Q: The target is pyridoxamine 5'-phosphate oxidase from Streptosporangiales: MPLDSSGLKVLTREECLRLLSSAAIGRIVFTDRALPAVQPVNFCLDGDSIVIRTAAGSKLAAATRQAVVAFEADEFDRETRTGWSVTAVGHARAVQDPDEVARLSGLPLRPWAPGSRDHYVVVQTEQVSGRMIPGRPARDRHLVREGRSSADRSLLRQER

The starting design is a 64-residue minibinder: SEEEEKLYEAKSQLKRIIAKYQPRYTDYDKEFDKLFEEAMKVKSPEEFEKVKKKVKKLIDKVEQ

The two are predicted to dock like this:
């Protein structure tokens, strides 16, 4: 696996898309009145596209009409100091077609806040890159007890 | 339906667990990749339980 100059594993497009599919929260980066804006959002993948559910008339919906944006998602475990980060760059569009809105409403996206959340922004993954922070060498593994989070343990312990 | 939403949430949590553990144990990248693909393809609670058991087995193995 190729490493960058900092020793991080360089991810392939396929690895990046799989990692994006495992996450539910990311950050969209866009231009708002000539200034950079960063907004945390719930998202999911629809094929290779990032789909965001947002409020009607939101600043995000207005700013992303056919604009090039960036999108980032990550997961980092402070105890093991491992994780990953994925960035996508591509054109964003606000979804206007009622038939497309109806189809996207079947995606498992939670409303961001109370009220109507019938607006969708779609970001194409035209360019994608990512890095993985690998685990420690084997000789160091026993120095820090690695534990599953409470949620991980609950899910994995569910048996018959 | 409530059952479909529950399965989707369980699948999402399983994929997140795989993605969380994989960077810790890069010697097992291929095994984690395979299980991730299986998790994406789950369409029933029965299939989910089979993949969940495989994920648990791999994690137990790499942590011992």
């Amino acid at each position: 696996m190729p490493l960058d100059s900092s020793g991080l594993k360089v991810l392939t497009r396929e690895e990046c898309l799989r990692l994006l599919s495992s996450a539910a929260i990311g950050r969209i980066v866009f231009t708002d009145r000539a200034l950079p804006a960063v907004q945390p959002v719930n998202f999911c993948l629809d094929g290779d596209s990032i789909v965001i559910r947002t409020a009607a008339g939101s600043k995000l919906a207005a700013a992303t009409r056919q604009a090039v944006v960036a999108f980032e998602a990550d997961e980092f475990d402070r105890e093991t100091r491992t994780g990953w980060s994925v960035t996508a760059v591509g054109h964003a569009r606000a979804v206007q077609d009622p038939d497309e809105v109806a189809r996207l409403s079947g995606l498992p996206l939670r409303p961001w806040a109370p009220g109507s959340r019938d607006h969708y922004v779609v970001v194409q993954t035209e360019q994608v890159s990512g890095r993985m922070i690998p685990g420690r060498p084997a000789r160091d593994r026993h120095l820090v007890r690695e534990g599953r989070s409470s949620a991980d343990r609950s899910l994995l312990r569910q048996e018959r | 339906s409530e059952e479909e939403e529950k399965l989707y949430e369980a699948k999402s949590q399983l994929k997140r667990i795989i993605a969380k553990y994989q960077p810790r144990y890069t010697d097992y990248d291929k095994e984690f990749d395979k299980l991730f693909e299986e998790a994406m393809k789950v369409k029933s609670p029965e299939e989910f339980e089979k993949v969940k058991k495989k994920v648990k087995k791999l994690i137990d193995k790499v942590e011992q």

Where do they meet?

A: None of these binders has been made or assayed, so structures and outcomes alike are computed. The binder's first helix runs from target P108, past S21 and S22, to D77 and M132. Its second lies against target R18, and its third approaches target R148 and L156. Each mutant is built on the best design so far, the baseline, and compared with it.

Q: Is the mutant with P23->H and K56->L a stronger or weaker binder than the start?

A: Stronger, by prediction, so both swaps enter the baseline. In helix 1, histidine keeps proline's contact with target M132 and backbone hydrogen bond to G135, while exchanging G83 for L19, T82 and W84. In helix 3, leucine rests against target L156, which lysine only grazed. Either swap could help by burying more surface.

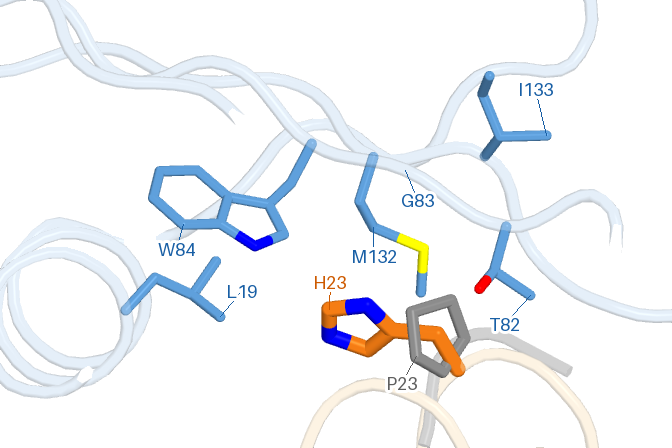
P23->H, with the old side chain gray, the new one orange, and target residues including L19, T82, W84 and M132 blue. Only one of the repeated predictions is pictured each time, with dashes for its possible hydrogen bonds; the discussion ignores those that don't recur across predictions.

Q: Would H23->W with F36->Y loosen the binder's grip?

A: Yes, the predicted grip loosens greatly. Tryptophan spreads onto target E75, F76 and D77 but loses M132 and the G135 bond, and the binder shifts. Tyrosine, in helix 2, meets target R18 as phenylalanine did. Tryptophan's bulk is a plausible cause, though the swaps are not separated.

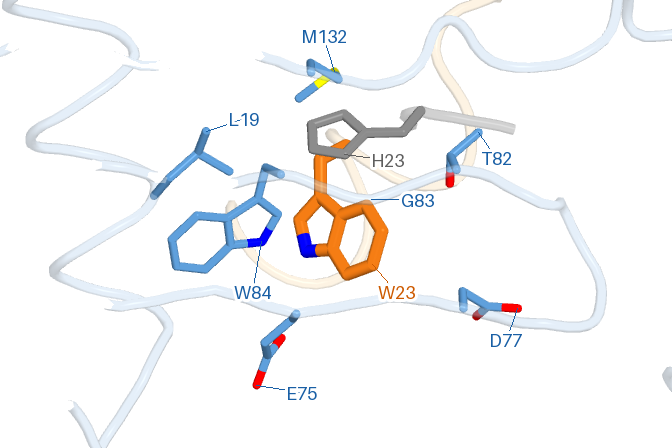
H23->W among target L19, E75, D77, W84 and M132.

Q: Do I17->N and H23->V give the target a stronger partner?

A: No, a far weaker one is predicted, with no reliable placement on the target. Binder I17 lay against target D152, and binder H23 against target L19, T82, W84 and M132. Asparagine is more polar than isoleucine and valine shorter than histidine, so both patches may suffer.

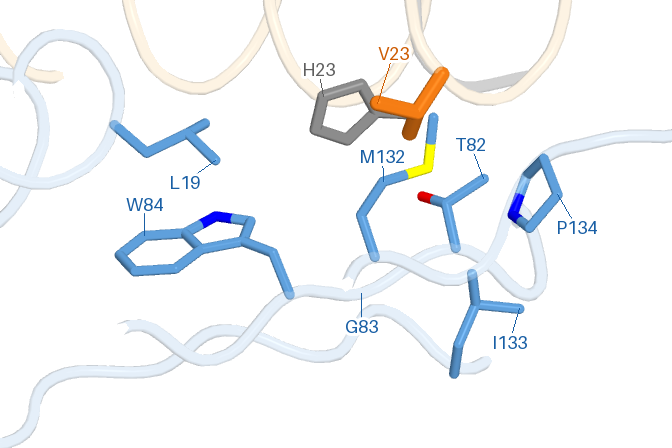
H23->V laid onto the earlier design's pose, near target L19, T82, W84 and M132.

Q: Is binding stronger or weaker with K20->D and F36->D?

A: Much weaker in the model, which finds no dependable binding position. Binder K20 formed salt bridges with target D77 and D152, which would probably repel an aspartate. The other swap removes the aromatic ring that covered target R18.

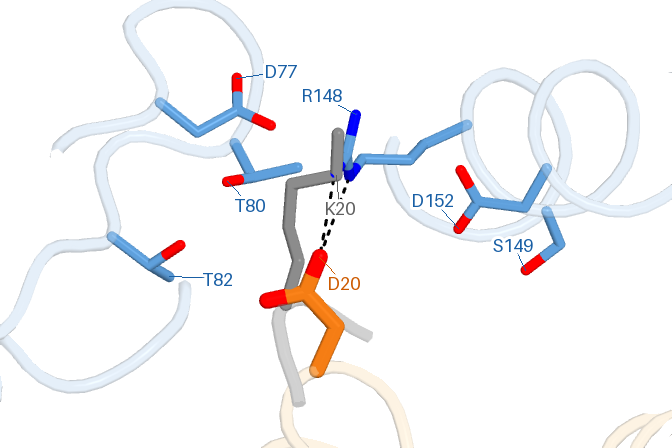
K20->D with target D77, S149 and D152.

Q: Would a mutant with E5->K and E63->R lose grip?

A: No, its grip is expected to tighten, and it becomes the baseline. Early in helix 1, glutamate only brushed target R110, whereas lysine lies along G106, L107 and P108. Nearby, binder Y8 gains target C44, L107 and a hydrogen bond to the L45 backbone. In helix 3, arginine gives up glutamate's salt bridge to target R148, so the contacts point toward position 5 as the source of the gain.

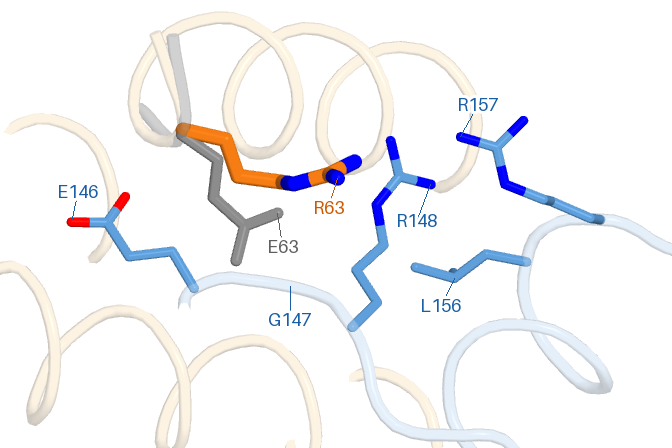
E63->R near target E146, G147 and R148.

Q: Does S12->I make a stronger partner?

A: No, a weaker one, as computed. The helix 1 serine hydrogen-bonds to the backbone of target S22. Isoleucine touches that residue but has no hydroxyl to offer, and binder K5 loses its hold on target G106 through P108. A small polar side chain seems to seat this helix better.

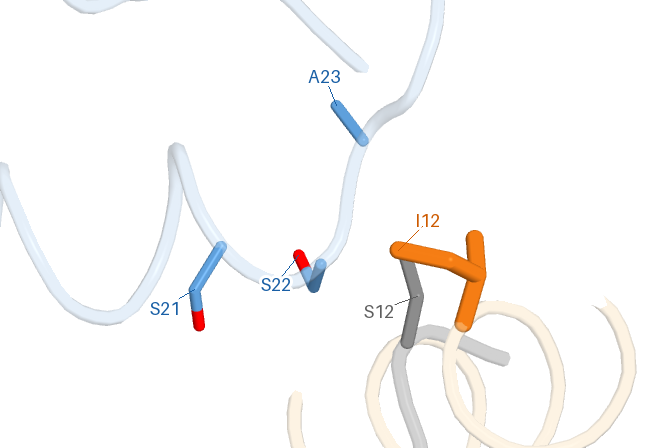
S12->I beside target S21, S22 and A23.

Q: And S12->I together with L56->K, stronger or weaker?

A: Predicted weaker than the baseline. The hydrogen bond to target S22 goes again, and lysine hardly reaches target L156, where leucine nestled. Binder K52 picks up bonds to the backbone of target L155 and R157, apparently too little to compensate.

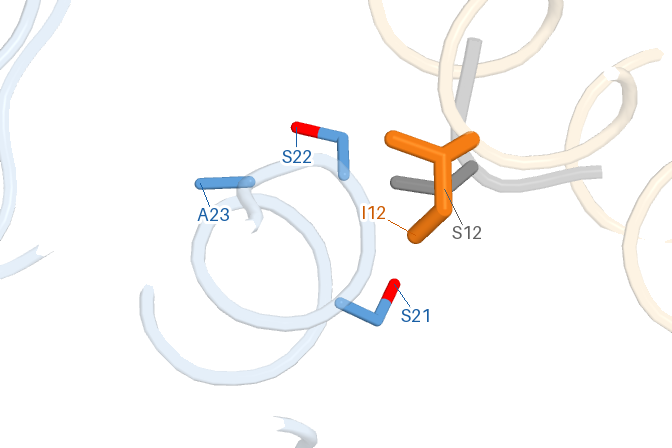
S12->I in the double mutant, with target S21, S22 and A23.

Q: Would K5->W with H23->L cost the binder grip?

A: Yes, a great deal, the predictions say. Tryptophan keeps only target P108 of lysine's partners, and binder Y8 loses target C44, L45 and L107. Leucine holds target M132 and G135 but trades L19 and T82 for G83. Greater hydrophobicity alone does not seem to secure these spots.

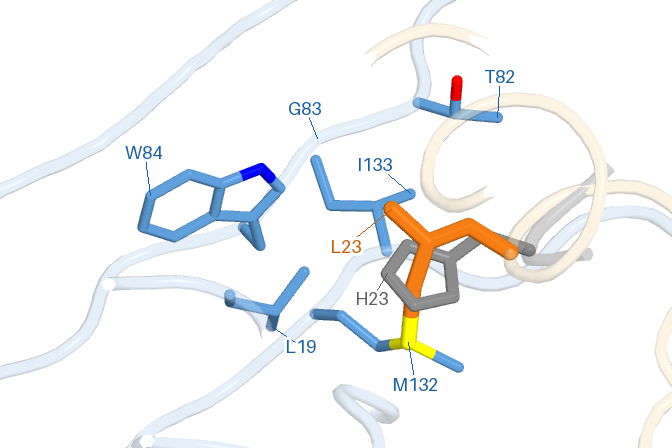
H23->L among target L19, T82, G83 and M132.

Q: Does the target get a stronger partner from H23->K and R24->E?

A: No, the modelled partner is weaker. Lysine hydrogen-bonds to target T82 but leaves L19. Glutamate stays on target T80 and replaces arginine's salt bridge to E146 with one to R148. Meanwhile, binder K20 loses target D77 and sits near the positive R148, which may outweigh the new bonds.

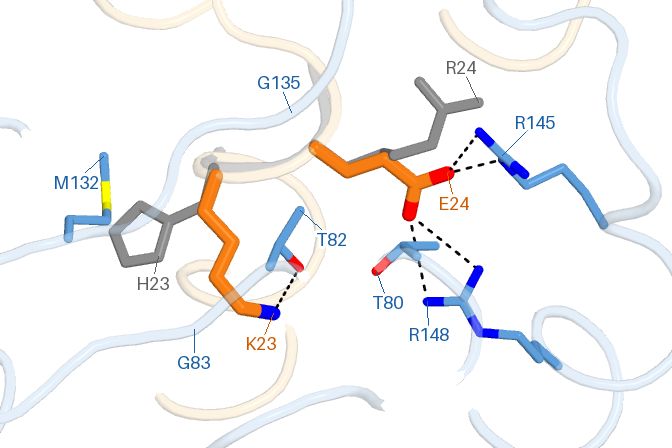
H23->K and R24->E with target T80, T82, M132 and R148.

Q: Is the K20->L mutant stronger or weaker?

A: Far weaker by prediction, with no trustworthy bound arrangement. Leucine suits a helix but cannot replace lysine's salt bridges to target D77 and D152. As with aspartate earlier, the likely problem is the missing positive charge in this acidic patch, and here the swap stands alone.

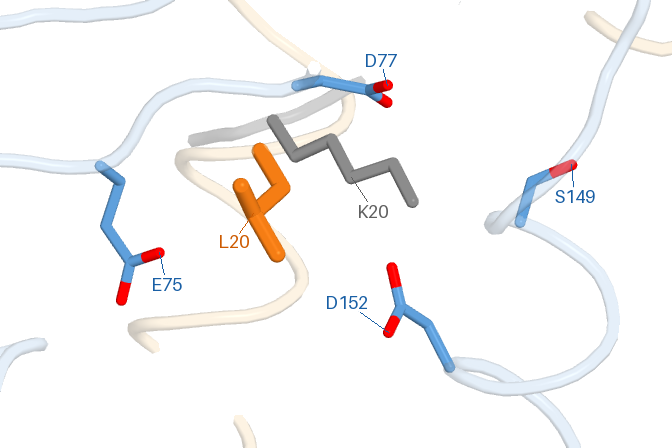
K20->L near target E75, D77 and D152.

Q: Would the grip slacken with D33->E and F36->I?

A: Yes, the computed grip slackens sharply. Both helix 2 positions still engage target R18, but the longer glutamate also nears the like-charged target E15, and isoleucine lacks phenylalanine's flat face. Binder K15 also loses its bond to the target S21 backbone. Either swap could be responsible.

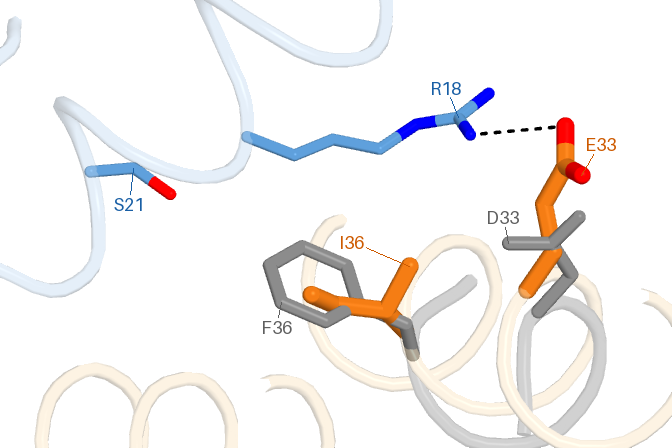
D33->E and F36->I beside target R18 and S21.

Q: Do E9->I and I17->V yield a stronger partner?

A: No, an equivalent one is predicted, so the baseline stays. Binder position 9 touches target P108 with either side chain. Valine keeps target L156 and exchanges D152 for L155, so a smaller hydrophobic residue seems acceptable, at least in this pairing.

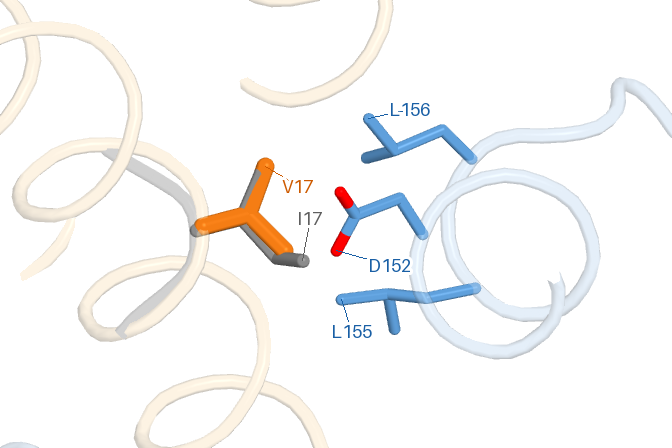
I17->V with target D152, L155 and L156.

Q: Is a mutant carrying Y8->D and L56->F stronger or weaker?

A: Much weaker, according to the model, which cannot place it with confidence. Aspartate removes the tyrosine that lay against target C44, L107 and P108 and bonded to the L45 backbone. Phenylalanine adds bulk where leucine met target L156. Losing the tyrosine looks costly, but its share is unknown.

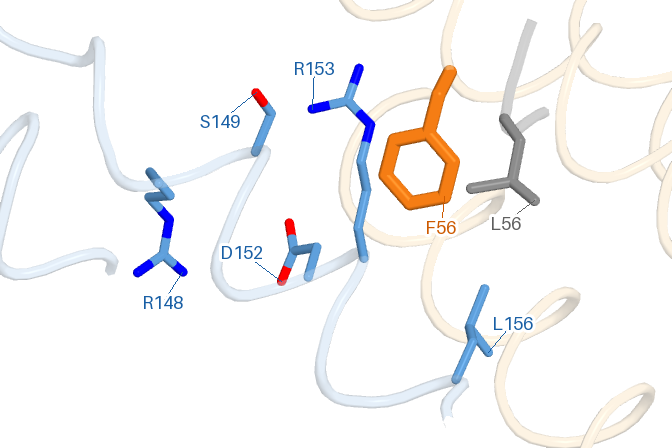
L56->F near target D152, R153 and L156.

Q: Would K5->V and I17->R weaken the hold?

A: Yes, the expected hold is far looser. Valine reaches target P108 but not G106 or L107. Arginine finds no lasting partner where isoleucine touched target D152 and L156. The binder shifts and its K20 loses the bridge to target D152, perhaps because a long, charged neighbor fits poorly.

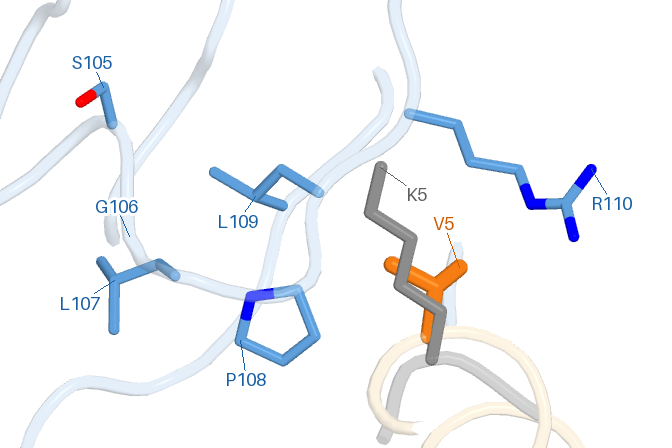
K5->V beside target G106, L107 and P108.

Q: Does L56->M offer the target a stronger partner?

A: No, a comparable one in the predictions, and leucine stays. Methionine preserves the contact with target L156 and adds R157, while binder R24 and Y25 lose their bonds to target E146. Its flexible, nonpolar chain appears to do leucine's job.

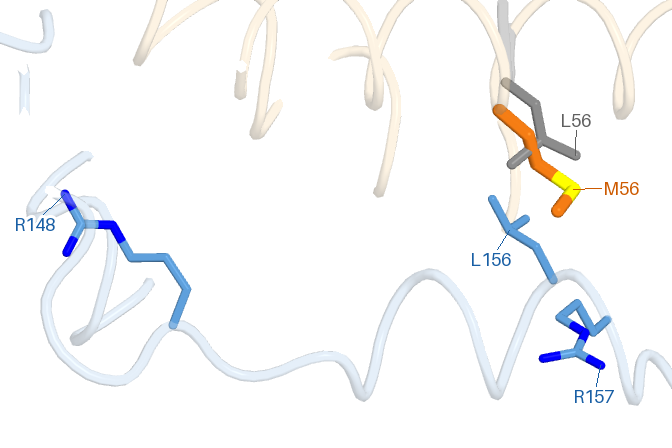
L56->M with target R148, L156 and R157.

Q: Is Y25->N stronger or weaker than the baseline?

A: Far weaker, as modelled. In the loop after helix 1, tyrosine leans on target E146 and hydrogen-bonds to it, while asparagine only skims G135, R136 and R141. Binder K20 also loses target D77, and binder H23 loses target L19, suggesting that the ring helps position its neighbors.

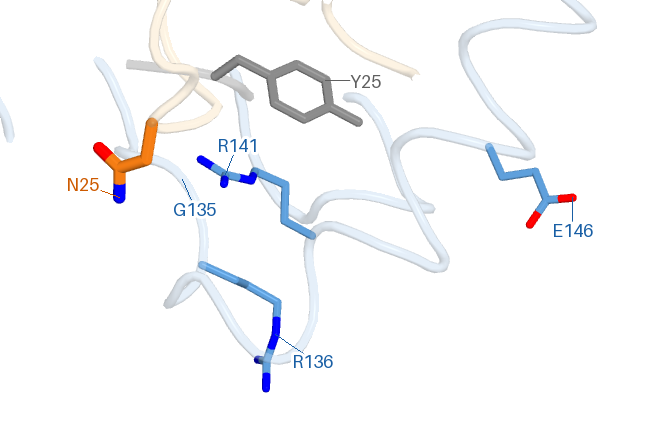
Y25->N near target G135, R136, R141 and E146.

Q: Would the binder lose grip with K5->E?

A: Yes, its predicted grip loosens. Glutamate forms a salt bridge with target R110 but leaves G106, L107 and P108, and binder Y8 loses target C44, L45 and L107. This reversal isolates position 5 and supports lysine's part in the earlier gain, probably through seating this end of the helix.

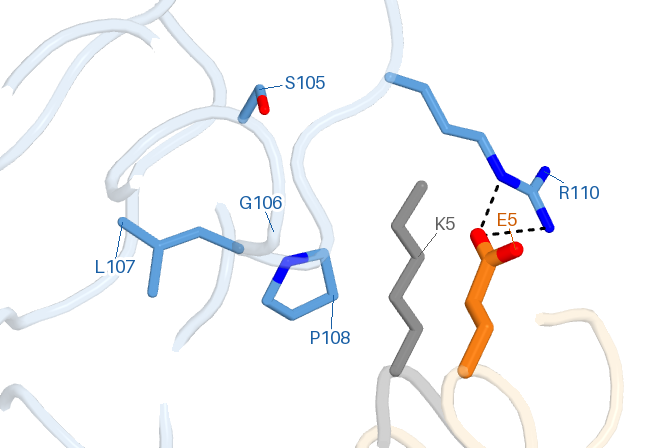
K5->E with target G106, L107, P108 and R110.

Q: Does R63->D give the target a stronger partner?

A: Yes, a stronger one is predicted, and it becomes the baseline. Arginine made only glancing contact with target E146, G147 and R148. Aspartate forms salt bridges with target R148 and R153, so its negative charge likely suits this basic patch. Binder R24, Y25 and T26 also gain target R136, A138 and G135 respectively, although the tyrosine's bond to target E146 goes.

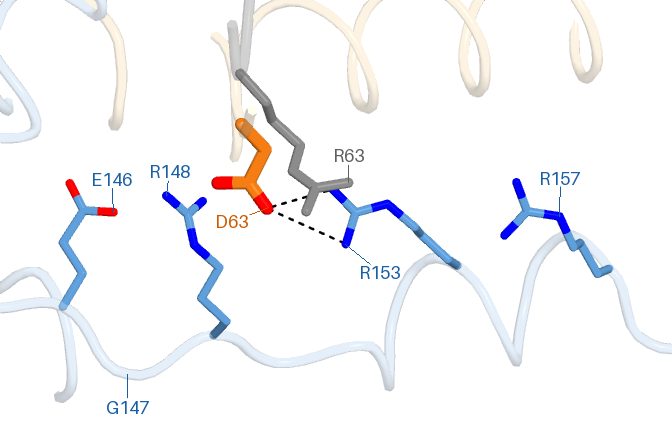
R63->D among target E146, R148, R153 and R157.

Q: Is the mutant with D29->E and L56->E stronger or weaker?

A: Neither, with predicted binding about level, so the baseline stands. In helix 2, glutamate bridges to target K9, which aspartate scarcely reached, but also approaches the acidic target E15. At binder position 56, glutamate retains target L156 and loses R153 and R157. Gains and losses may cancel.

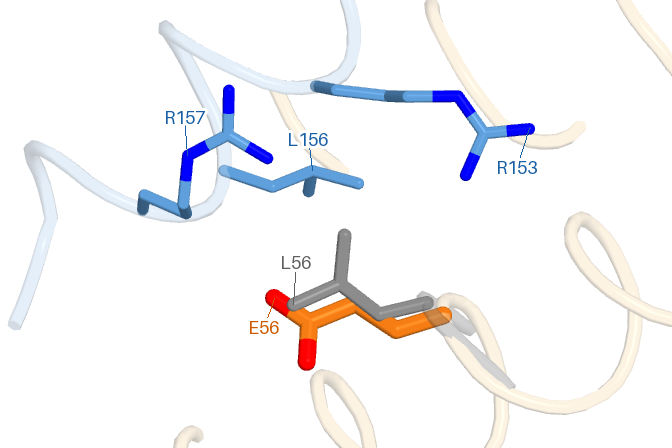
L56->E beside target R153, L156 and R157.

Q: Which design comes out best overall?

A: The one carrying E5->K, P23->H, K56->L and E63->D relative to the start. It is predicted to bind far better than the start, with a confidently modelled interface. Its sequence is: SEEEKKLYEAKSQLKRIIAKYQHRYTDYDKEFDKLFEEAMKVKSPEEFEKVKKKVLKLIDKVDQ

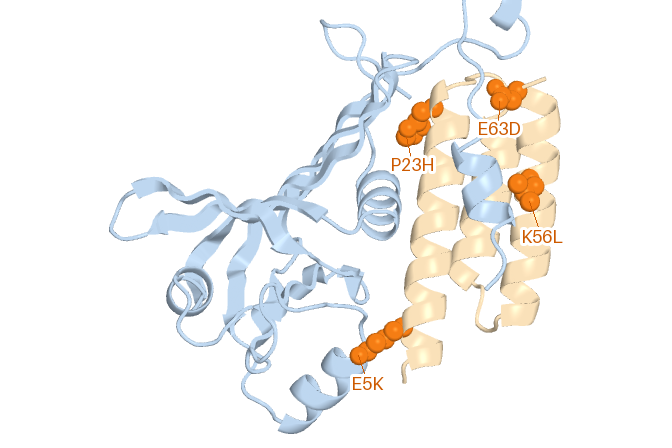
The final complex, with the target pale blue, the binder pale orange, and side chains that differ from the start as orange spheres.

Q: What does this target want from a binder?

A: The predictions favor a first helix anchored along its length. Binder K5 and Y8 supply a long chain and an aromatic ring around target L107 and P108, and binder S12 offers a small hydrogen-bond donor to the target S22 backbone. Binder position 20 calls for a positive charge near target D152. Histidine is favored at binder position 23, against target L19, W84 and M132, though every swap there came with another.

Elsewhere on the binder, they favor tyrosine at 25 and aspartate at 63, the latter facing target R148 and R153. Paired swaps suggest keeping binder F36 against target R18 and a compact hydrophobic residue at binder position 17. Binder position 56 is more forgiving, with leucine or methionine serving equally against target L156.

The predictions argue against removing the binder's charge at 20, placing a bulky hydrophobic residue at 12, shrinking the tyrosine at 25 and probably the one at 8, putting glutamate at 5, or pointing arginine from 63 toward the target's own arginines.